Target, a bacterial response regulator: MDGFIHVRLDKSTLMIEPKLPDMPPSVLLVEDEPALREMITMLLEDLGAAVTALATADEGIAMLRLQPWSLVITDVRTPGVSTGLNLAWIARKELPDTDVIVSSGYHPEMSEALPQGIHFLQKPWPLERFIECVKPYLMQDVDQRPAA

Starting nanobody: QVQLQESGGGLVQPGGSLRLSCAASGFIISVLTMGWFRQAPGKEREFVAASSWITDTTNYADSVKGRFTISTDNAKNTVYLQMNSLNSGDTAVYYCAALNNISTTGIRVSDVKYWGQGTQVTVSS

The two are predicted to dock like this:
Amino acid sequence: MDGFIHVRLDKSTLMIEPKLPDMPPSVLLVEDEPALREMITMLLEDLGAAVTALATADEGIAMLRLQPWSLVITDVRTPGVSTGLNLAWIARKELPDTDVIVSSGYHPEMSEALPQGIHFLQKPWPLERFIECVKPYLMQDVDQRPAA
Amino acid sequence: QVQLQESGGGLVQPGGSLRLSCAASGFIISVLTMGWFRQAPGKEREFVAASSWITDTTNYADSVKGRFTISTDNAKNTVYLQMNSLNSGDTAVYYCAALNNISTTGIRVSDVKYWGQGTQVTVSS
């Protein structure tokens, strides 16, 4: 009884991709505008993410250190001590395997350069552009992530 | 509430040394760039030194390079300025500063987000 049916081409089965991760990808979201924060949270959850949504970069930095994250999405300017740039640089230093998207109405070149490997998403952005930007980072297969 | 509390100022002879401390509360110093500025009588406040844990960099004003050393103790949430080979040109009020800047170069007074109250250093000649 032939086992060569085995696995052969099962790569097609594995290629179907891990449709149900053991843990959903975790996203840390920092957005100070409440309506936008809620909308982004809902979009990310619809894409299968477990979202922790916060209003300030200070809260984000504190939460960043408490668990691993698949993706960090942050505004640059939020109330408090730190900015989303501080958060992005800390994430790059402390969590090198975590992807980071910085979203802002102003390009960082006006004051500070972004860390290498950080993706910038300029506001205002259409929802479709946002979804295209975040989807690759919510997949578990690193080979499909865009180059930063 | 953010507070920066300087200490360690005082009167010192030329050639002497002092160590300034700045205890921070309301934030963790490693998330910001920390620095020292000074203001001599009749002069504008000027940059002295800065340190960024995030980028592992420090920078100094030319007038203090080789004589002053900025350092941090993250466990105590405290920034230090070790001042050696002091001269009369170092007489000033020294201010601890916290900044959102990632880089320690090109720091200006207008970049400072939080100031300490200042501590007087007087080098008697």
């Amino acid at each position: 009884m032939d086992g060569f049916i085995h696995v052969r081409l099962d790569k097609s089965t594995l290629m179907i991709e891990p449709k149900l991760p053991d843990m959903p990808p975790s996203v840390l979201l920092v957005e100070d505008e409440p309506a936008l924060r809620e909308m982004i949270t809902m979009l990310l959850e619809d894409l299968g993410a477990a979202v922790t949504a916060l209003a300030t970069a200070d809260e984000g930095i504190a939460m960043l250190r408490l668990q691993p994250w698949s993706l960090v999405i942050t505004d640059v300017r939020t109330p408090g001590v730190s900015t989303g740039l501080n958060l992005a640089w800390i994430a790059r230093k402390e969590l090198p395997d975590t992807d980071v998207i910085v979203s802002s109405g102003y390009h960082p070149e006006m004051s500070e350069a972004l860390p290498q490997g950080i993706h910038f998403l300029q506001k205002p952005w259409p929802l479709e552009r946002f979804i295209e930007c975040v989807k690759p980072y919510l997949m578990q297969d690193v080979d499909q992530r865009p180059a930063a | 509430q953010v507070q920066l509390q300087e200490s360690g100022g005082g009167l010192v002879q030329p050639g002497g040394s002092l160590r300034l401390s700045c205890a921070a509360s309301g934030f963790i110093i490693s998330v910001l760039t920390m620095g020292w500025f000074r203001q001599a009588p009749g002069k504008e406040r000027e940059f002295v030194a800065a340190s960024s844990w995030i980028t592992d960099t420090t920078n100094y004003a030319d007038s203090v390079k080789g004589r002053f050393t900025i350092s941090t103790d993250n466990a105590k949430n405290t920034v230090y300025l070790q001042m050696n080979s002091l001269n009369s040109g170092d007489t000033a009020v020294y201010y601890c500063a916290a900044l959102n800047n990632i880089s320690t170069t090109g720091i200006r007074v207008s970049d400072v987000k939080y100031w300490g109250q200042g501590t007087q250093v007087t080098v008697s000649s």

The site comprises a target loop (Val81, Ser82, Thr83) and neighboring helical residues (Ile61, Arg65, Leu85, Asn86, Trp89, Ile90, Lys93, Glu94, Ala113). All structures and outcomes are computed, and none has been tested experimentally. Numbering is sequential along each chain and follows no antibody scheme. Mutated residues belong to the binder and their contact partners to the target. Each mutant is compared with the parent, the best design so far.

Ser103Arg/Val109Pro changes two CDR3 residues that lack steady target contacts. The pair is predicted to weaken binding and is dropped. The mutant cannot be placed reliably on the target, and lost contacts offer no explanation.

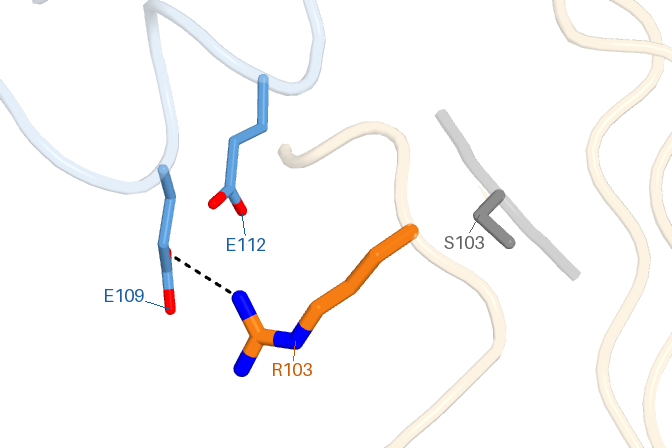
Ser103Arg near target Glu109 and Glu112, with the old side chain gray, the new one orange and target residues blue. Here and below, any dashes link polar atoms that lie close in one sampled model; the text counts only contacts that most of the models share.

Asn101His/Ile102Leu also alters CDR3, where Asn101 has no stable partner and Ile102 lies against Leu85, Asn86 and Trp89. With both installed, the binder is expected to prove far inferior, and the parent stays. The binding mode becomes uncertain. Leucine's different branching may fit this patch poorly, but the histidine could equally be responsible.

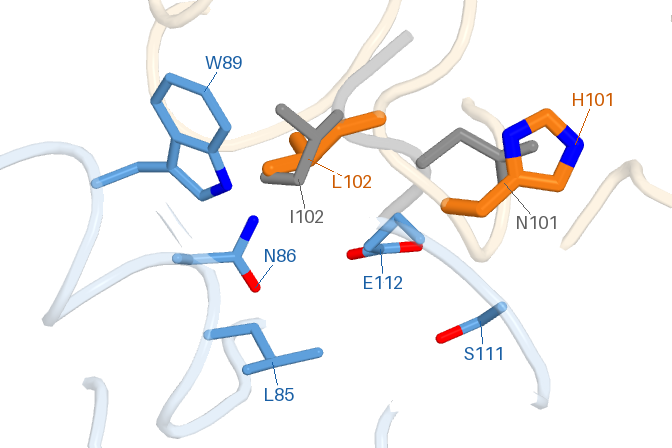
Asn101His/Ile102Leu with target Leu85, Asn86 and Trp89.

Ser52Asn replaces a CDR2 residue with no persistent target contact. It renders the binder less potent in the prediction and is discarded. No dependable pose emerges, for reasons the contacts do not reveal.

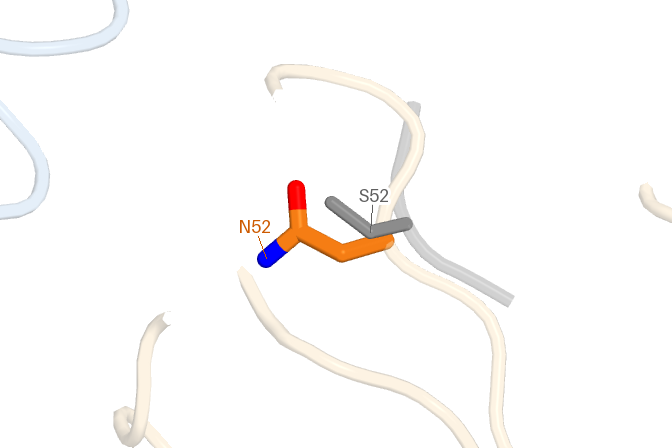
Ser52Asn, with no target residue close enough to be drawn.

Lys113Leu changes a CDR3 residue resting on Val81. It has essentially no effect on predicted binding and is not kept. The leucine only grazes Val81, and binder Phe27 loses hold of that residue, suggesting that neither contact is critical.

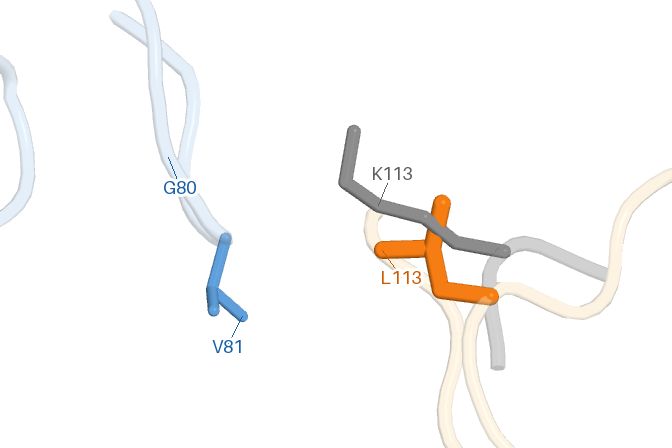
Lys113Leu beside target Gly80 and Val81.

Ser30Asn/Leu32Ser alters CDR1, where Ser30 brushes Arg65 and Leu32 sits against Val81. With these mutations, the modelled binder is far inferior, so the parent remains. Its placement is unreliable. A small polar serine probably covers Val81 less well than leucine, although the two changes are not separated.

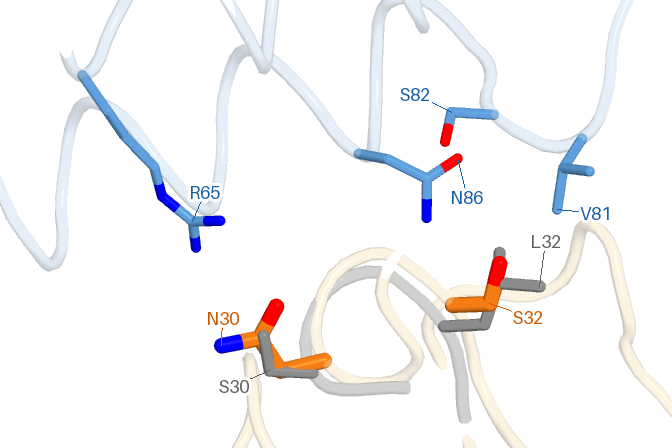
Ser30Asn/Leu32Ser with target Arg65, Val81, Ser82 and Asn86.

Gly26Lys/Ile54Ala/Ile102Leu involves all three CDRs. Gly26 skims Val81, Ile54 covers Trp89 and Ile90, and Ile102 meets Leu85, Asn86 and Trp89. The combination renders the binder much less potent in the model and is rejected. No clear pose results. Trimming one hydrophobic neighbor of Trp89 while reshaping another may be costly, as may replacing a flexible glycine.

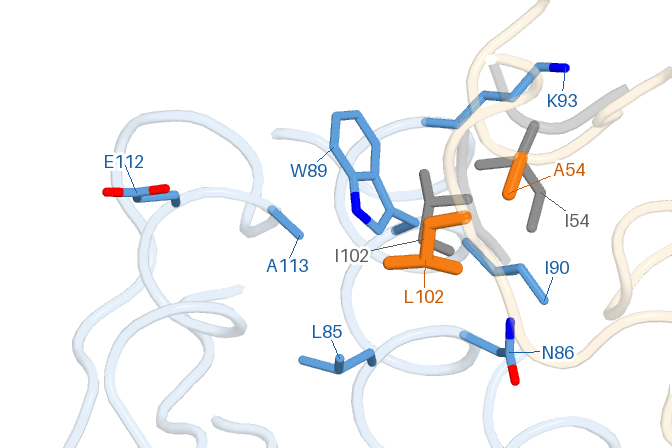
Ile54Ala and Ile102Leu with target Leu85, Asn86, Trp89 and Ile90.

Tyr114Pro replaces a ring that leans on Val81 at the end of CDR3. It weakens predicted binding and is set aside. The complex is poorly defined, perhaps because proline restricts the backbone and removes its amide hydrogen.

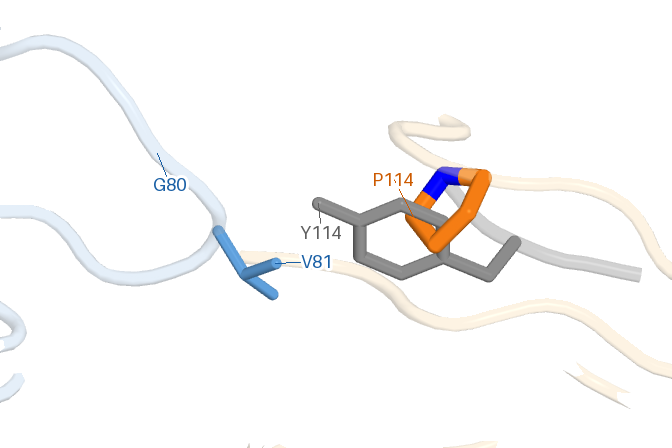
Tyr114Pro beside target Gly80 and Val81.

Ser30Asp/Tyr114Val changes the serine at the edge of Arg65 and the tyrosine on Val81. With the pair installed, the binder is predicted to be far superior, and it becomes the parent. Asp30 forms a salt bridge with Arg65, despite lying near the like-charged Glu94, and Val114 keeps the Val81 contact. Elsewhere, binder Val2 reaches Val81, Leu32 reaches Ser82 and Trp53 reaches Ile90, while binder Lys113 leaves Val81 and the salt bridge from binder Asp56 to Lys93 lapses. The new charge pair is a plausible cause, but neither mutation is tested alone.

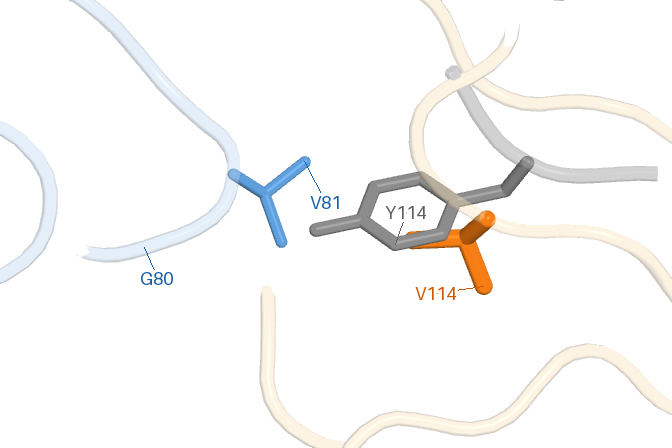
Tyr114Val beside target Gly80 and Val81.

Asn100Pro/Ile102Tyr alters the middle of CDR3. Asn100 hydrogen-bonds to the Val81 backbone, rests on Thr83 and bonds to Asn86 through its own backbone, while Ile102 contacts Leu85 and Trp89. The pair renders the binder far less potent by prediction and is dropped. Pro100 keeps the Thr83 and Asn86 interactions but lacks the bond to Val81. Tyr102 instead contacts target Glu112 and hydrogen-bonds to the Ala113 backbone, and binder Thr55 leaves Trp89. The new contacts apparently do not repay those lost.

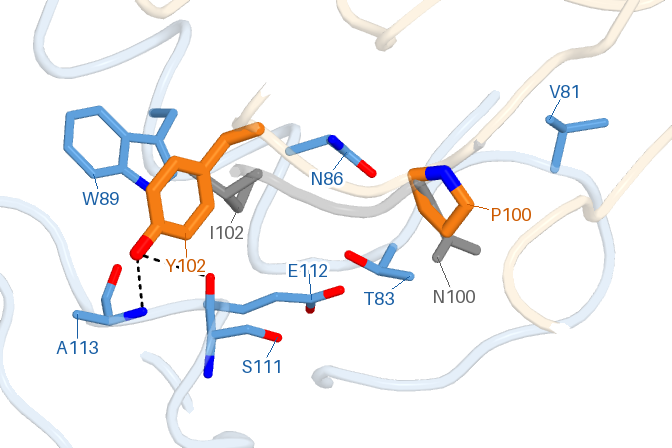
Asn100Pro/Ile102Tyr with target Val81, Thr83, Trp89, Glu112 and Ala113.

Asn100Met changes only the asparagine that engages Val81, Thr83 and Asn86. It is predicted to weaken binding greatly, and the parent stands. Methionine finds no steady partner. Binder Leu32 and Thr55 lose Ser82 and Trp89, respectively, although CDR2 gains contacts with Lys93 and Glu94. The asparagine's compact, hydrogen-donating amide probably anchors CDR3 to the target loop.

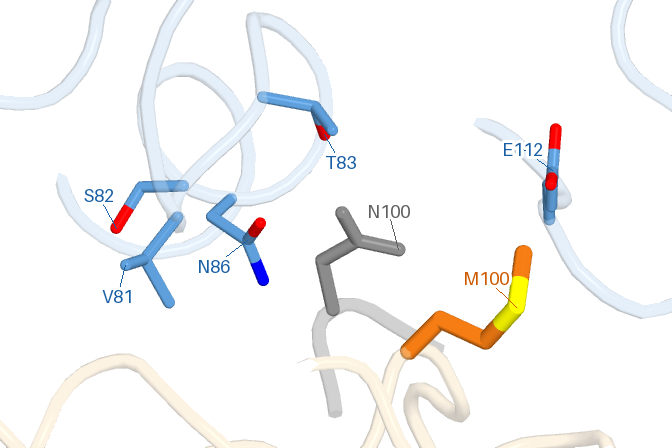
Asn100Met with target Val81, Ser82, Thr83 and Asn86.

Asn100Ile/Ile102Thr replaces that asparagine and the isoleucine on Leu85 and Trp89. With both in place, the binder is expected to be far inferior and is not retained. Its pose is unresolved. Ile100 has no side-chain donor for Val81, and Thr102 offers less hydrophobic surface, so either could contribute.

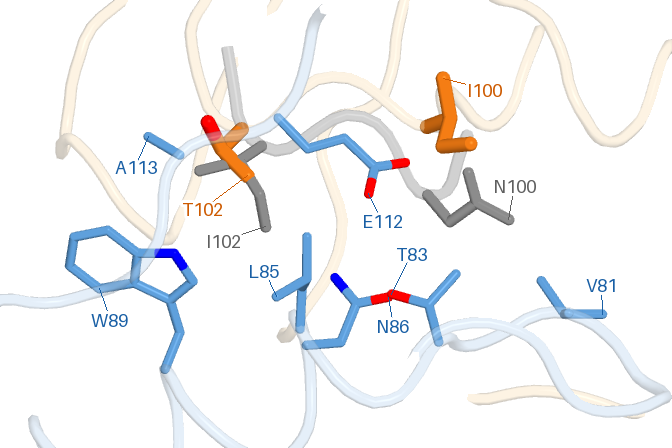
Asn100Ile/Ile102Thr with target Val81, Thr83, Leu85, Asn86 and Trp89.

Ile28Asp/Ile54Pro/Val114Ile changes a CDR1 residue in slight contact with Ile61 and Arg65, a CDR2 residue on Trp89 and Ile90, and the valine on Val81. The set renders the binder more potent in the model and is carried forward. Asp28 joins Asp30 in pairing with Arg65, while Pro54 and Ile114 preserve their predecessors' contacts. Binder Val2 and Phe27 release Val81, and the backbone bond from binder Val31 to Asn86 disappears. Better charge pairing or a stiffer CDR2 may explain the gain, but the contributions cannot be separated.

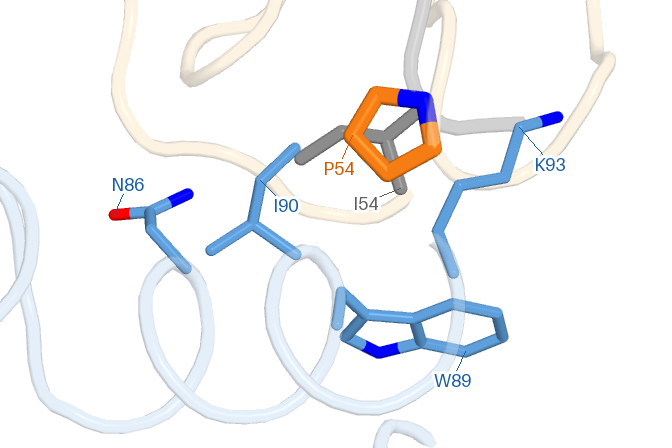
Ile54Pro with target Asn86, Trp89, Ile90 and Lys93.

Thr55Lys/Asn100Leu replaces a CDR2 threonine on Trp89 and the asparagine bonded to Val81 and Asn86. It sharply weakens computed binding and is discarded. No trustworthy pose is found. Leucine approximates asparagine's shape without its hydrogen bonding, which may suffice to explain the loss, though the lysine could add to it.

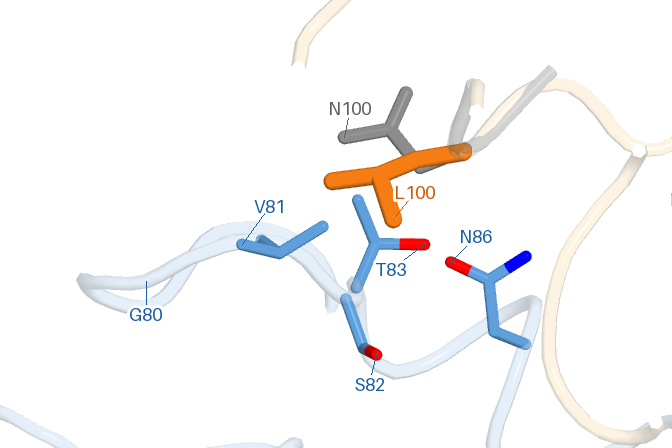
Asn100Leu, with the mutant laid onto the earlier design's pose, beside target Val81, Thr83 and Asn86.

Asp28Tyr/Thr55Tyr/Asn100Asp changes residues that engage Arg65, Trp89 and the Val81 loop, respectively. With all three installed, the predicted binder is far inferior, and the parent is kept. The binding geometry is uncertain. Tyr28 cannot form a salt bridge, Tyr55 adds bulk, and Asp100 lacks the amide donor, so several causes are plausible.

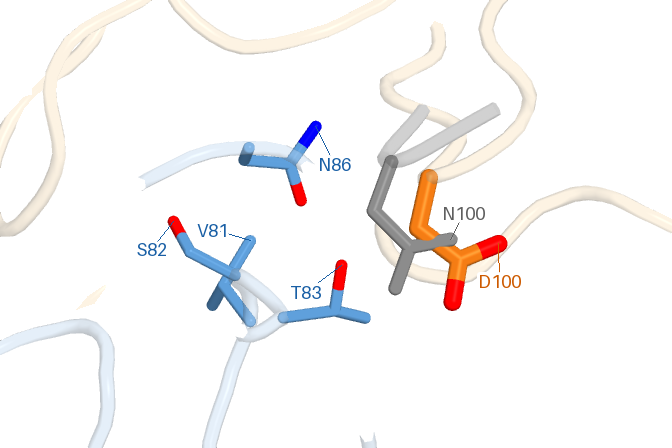
Asn100Asp with target Val81, Ser82, Thr83 and Asn86.

Trp53Gly removes a CDR2 side chain that lies across Ile90, Lys93 and Glu94, at a position whose backbone hydrogen-bonds to Lys93. It renders the binder more potent by prediction and is adopted. Gly53 keeps the backbone bond, and binder Val31 regains its bond to Asn86, although Pro54 loses Ile90. Shedding the bulky ring may let the loops settle more comfortably on the helix.

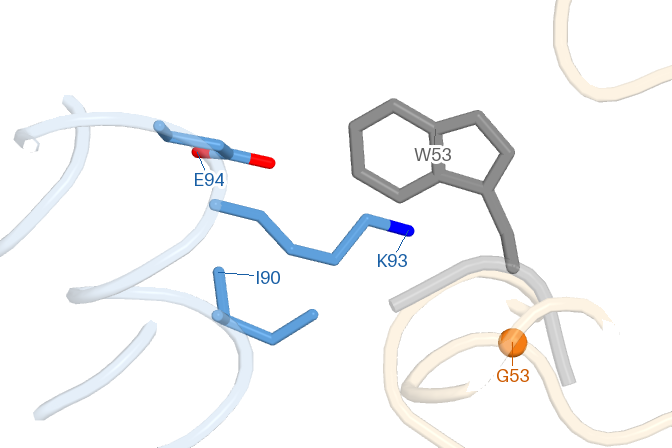
Trp53Gly with target Ile90, Lys93 and Glu94.

The best design carries Ile28Asp/Ser30Asp/Trp53Gly/Ile54Pro/Tyr114Ile. It has a confidently modelled interface and is predicted to bind far better than the starting nanobody.

Its sequence: QVQLQESGGGLVQPGGSLRLSCAASGFDIDVLTMGWFRQAPGKEREFVAASSGPTDTTNYADSVKGRFTISTDNAKNTVYLQMNSLNSGDTAVYYCAALNNISTTGIRVSDVKIWGQGTQVTVSS

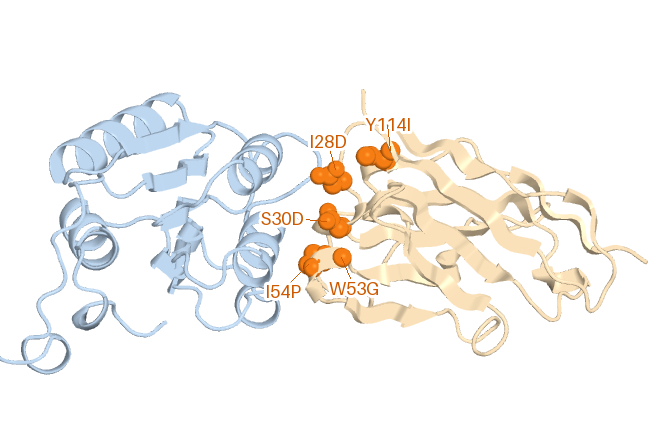
The final complex, with the target pale blue, the binder pale orange and side chains that differ from the start as orange spheres.

For this target, the predictions favor acidic binder residues at 28 and 30, facing Arg65, and Asp56 pairs with Lys93 in the best design. They favor asparagine at 100, hydrogen-bonded to the Val81 backbone and Asn86. Nonpolar contacts complete the interface: binder Val31 on Ile61 and Ile90, Leu32 and Ile114 on Val81, Pro54 and Thr55 on Trp89, and Ile102 on Leu85, Trp89 and Ala113. At 53, glycine is preferred to tryptophan and still supplies the backbone bond to Lys93.

The predictions argue most strongly against replacing binder Asn100, and also against proline at 114 and asparagine at 52. Changes to Leu32, Thr55 and Ile102 warrant caution, although they fare poorly only in combinations that leave their individual effects unknown.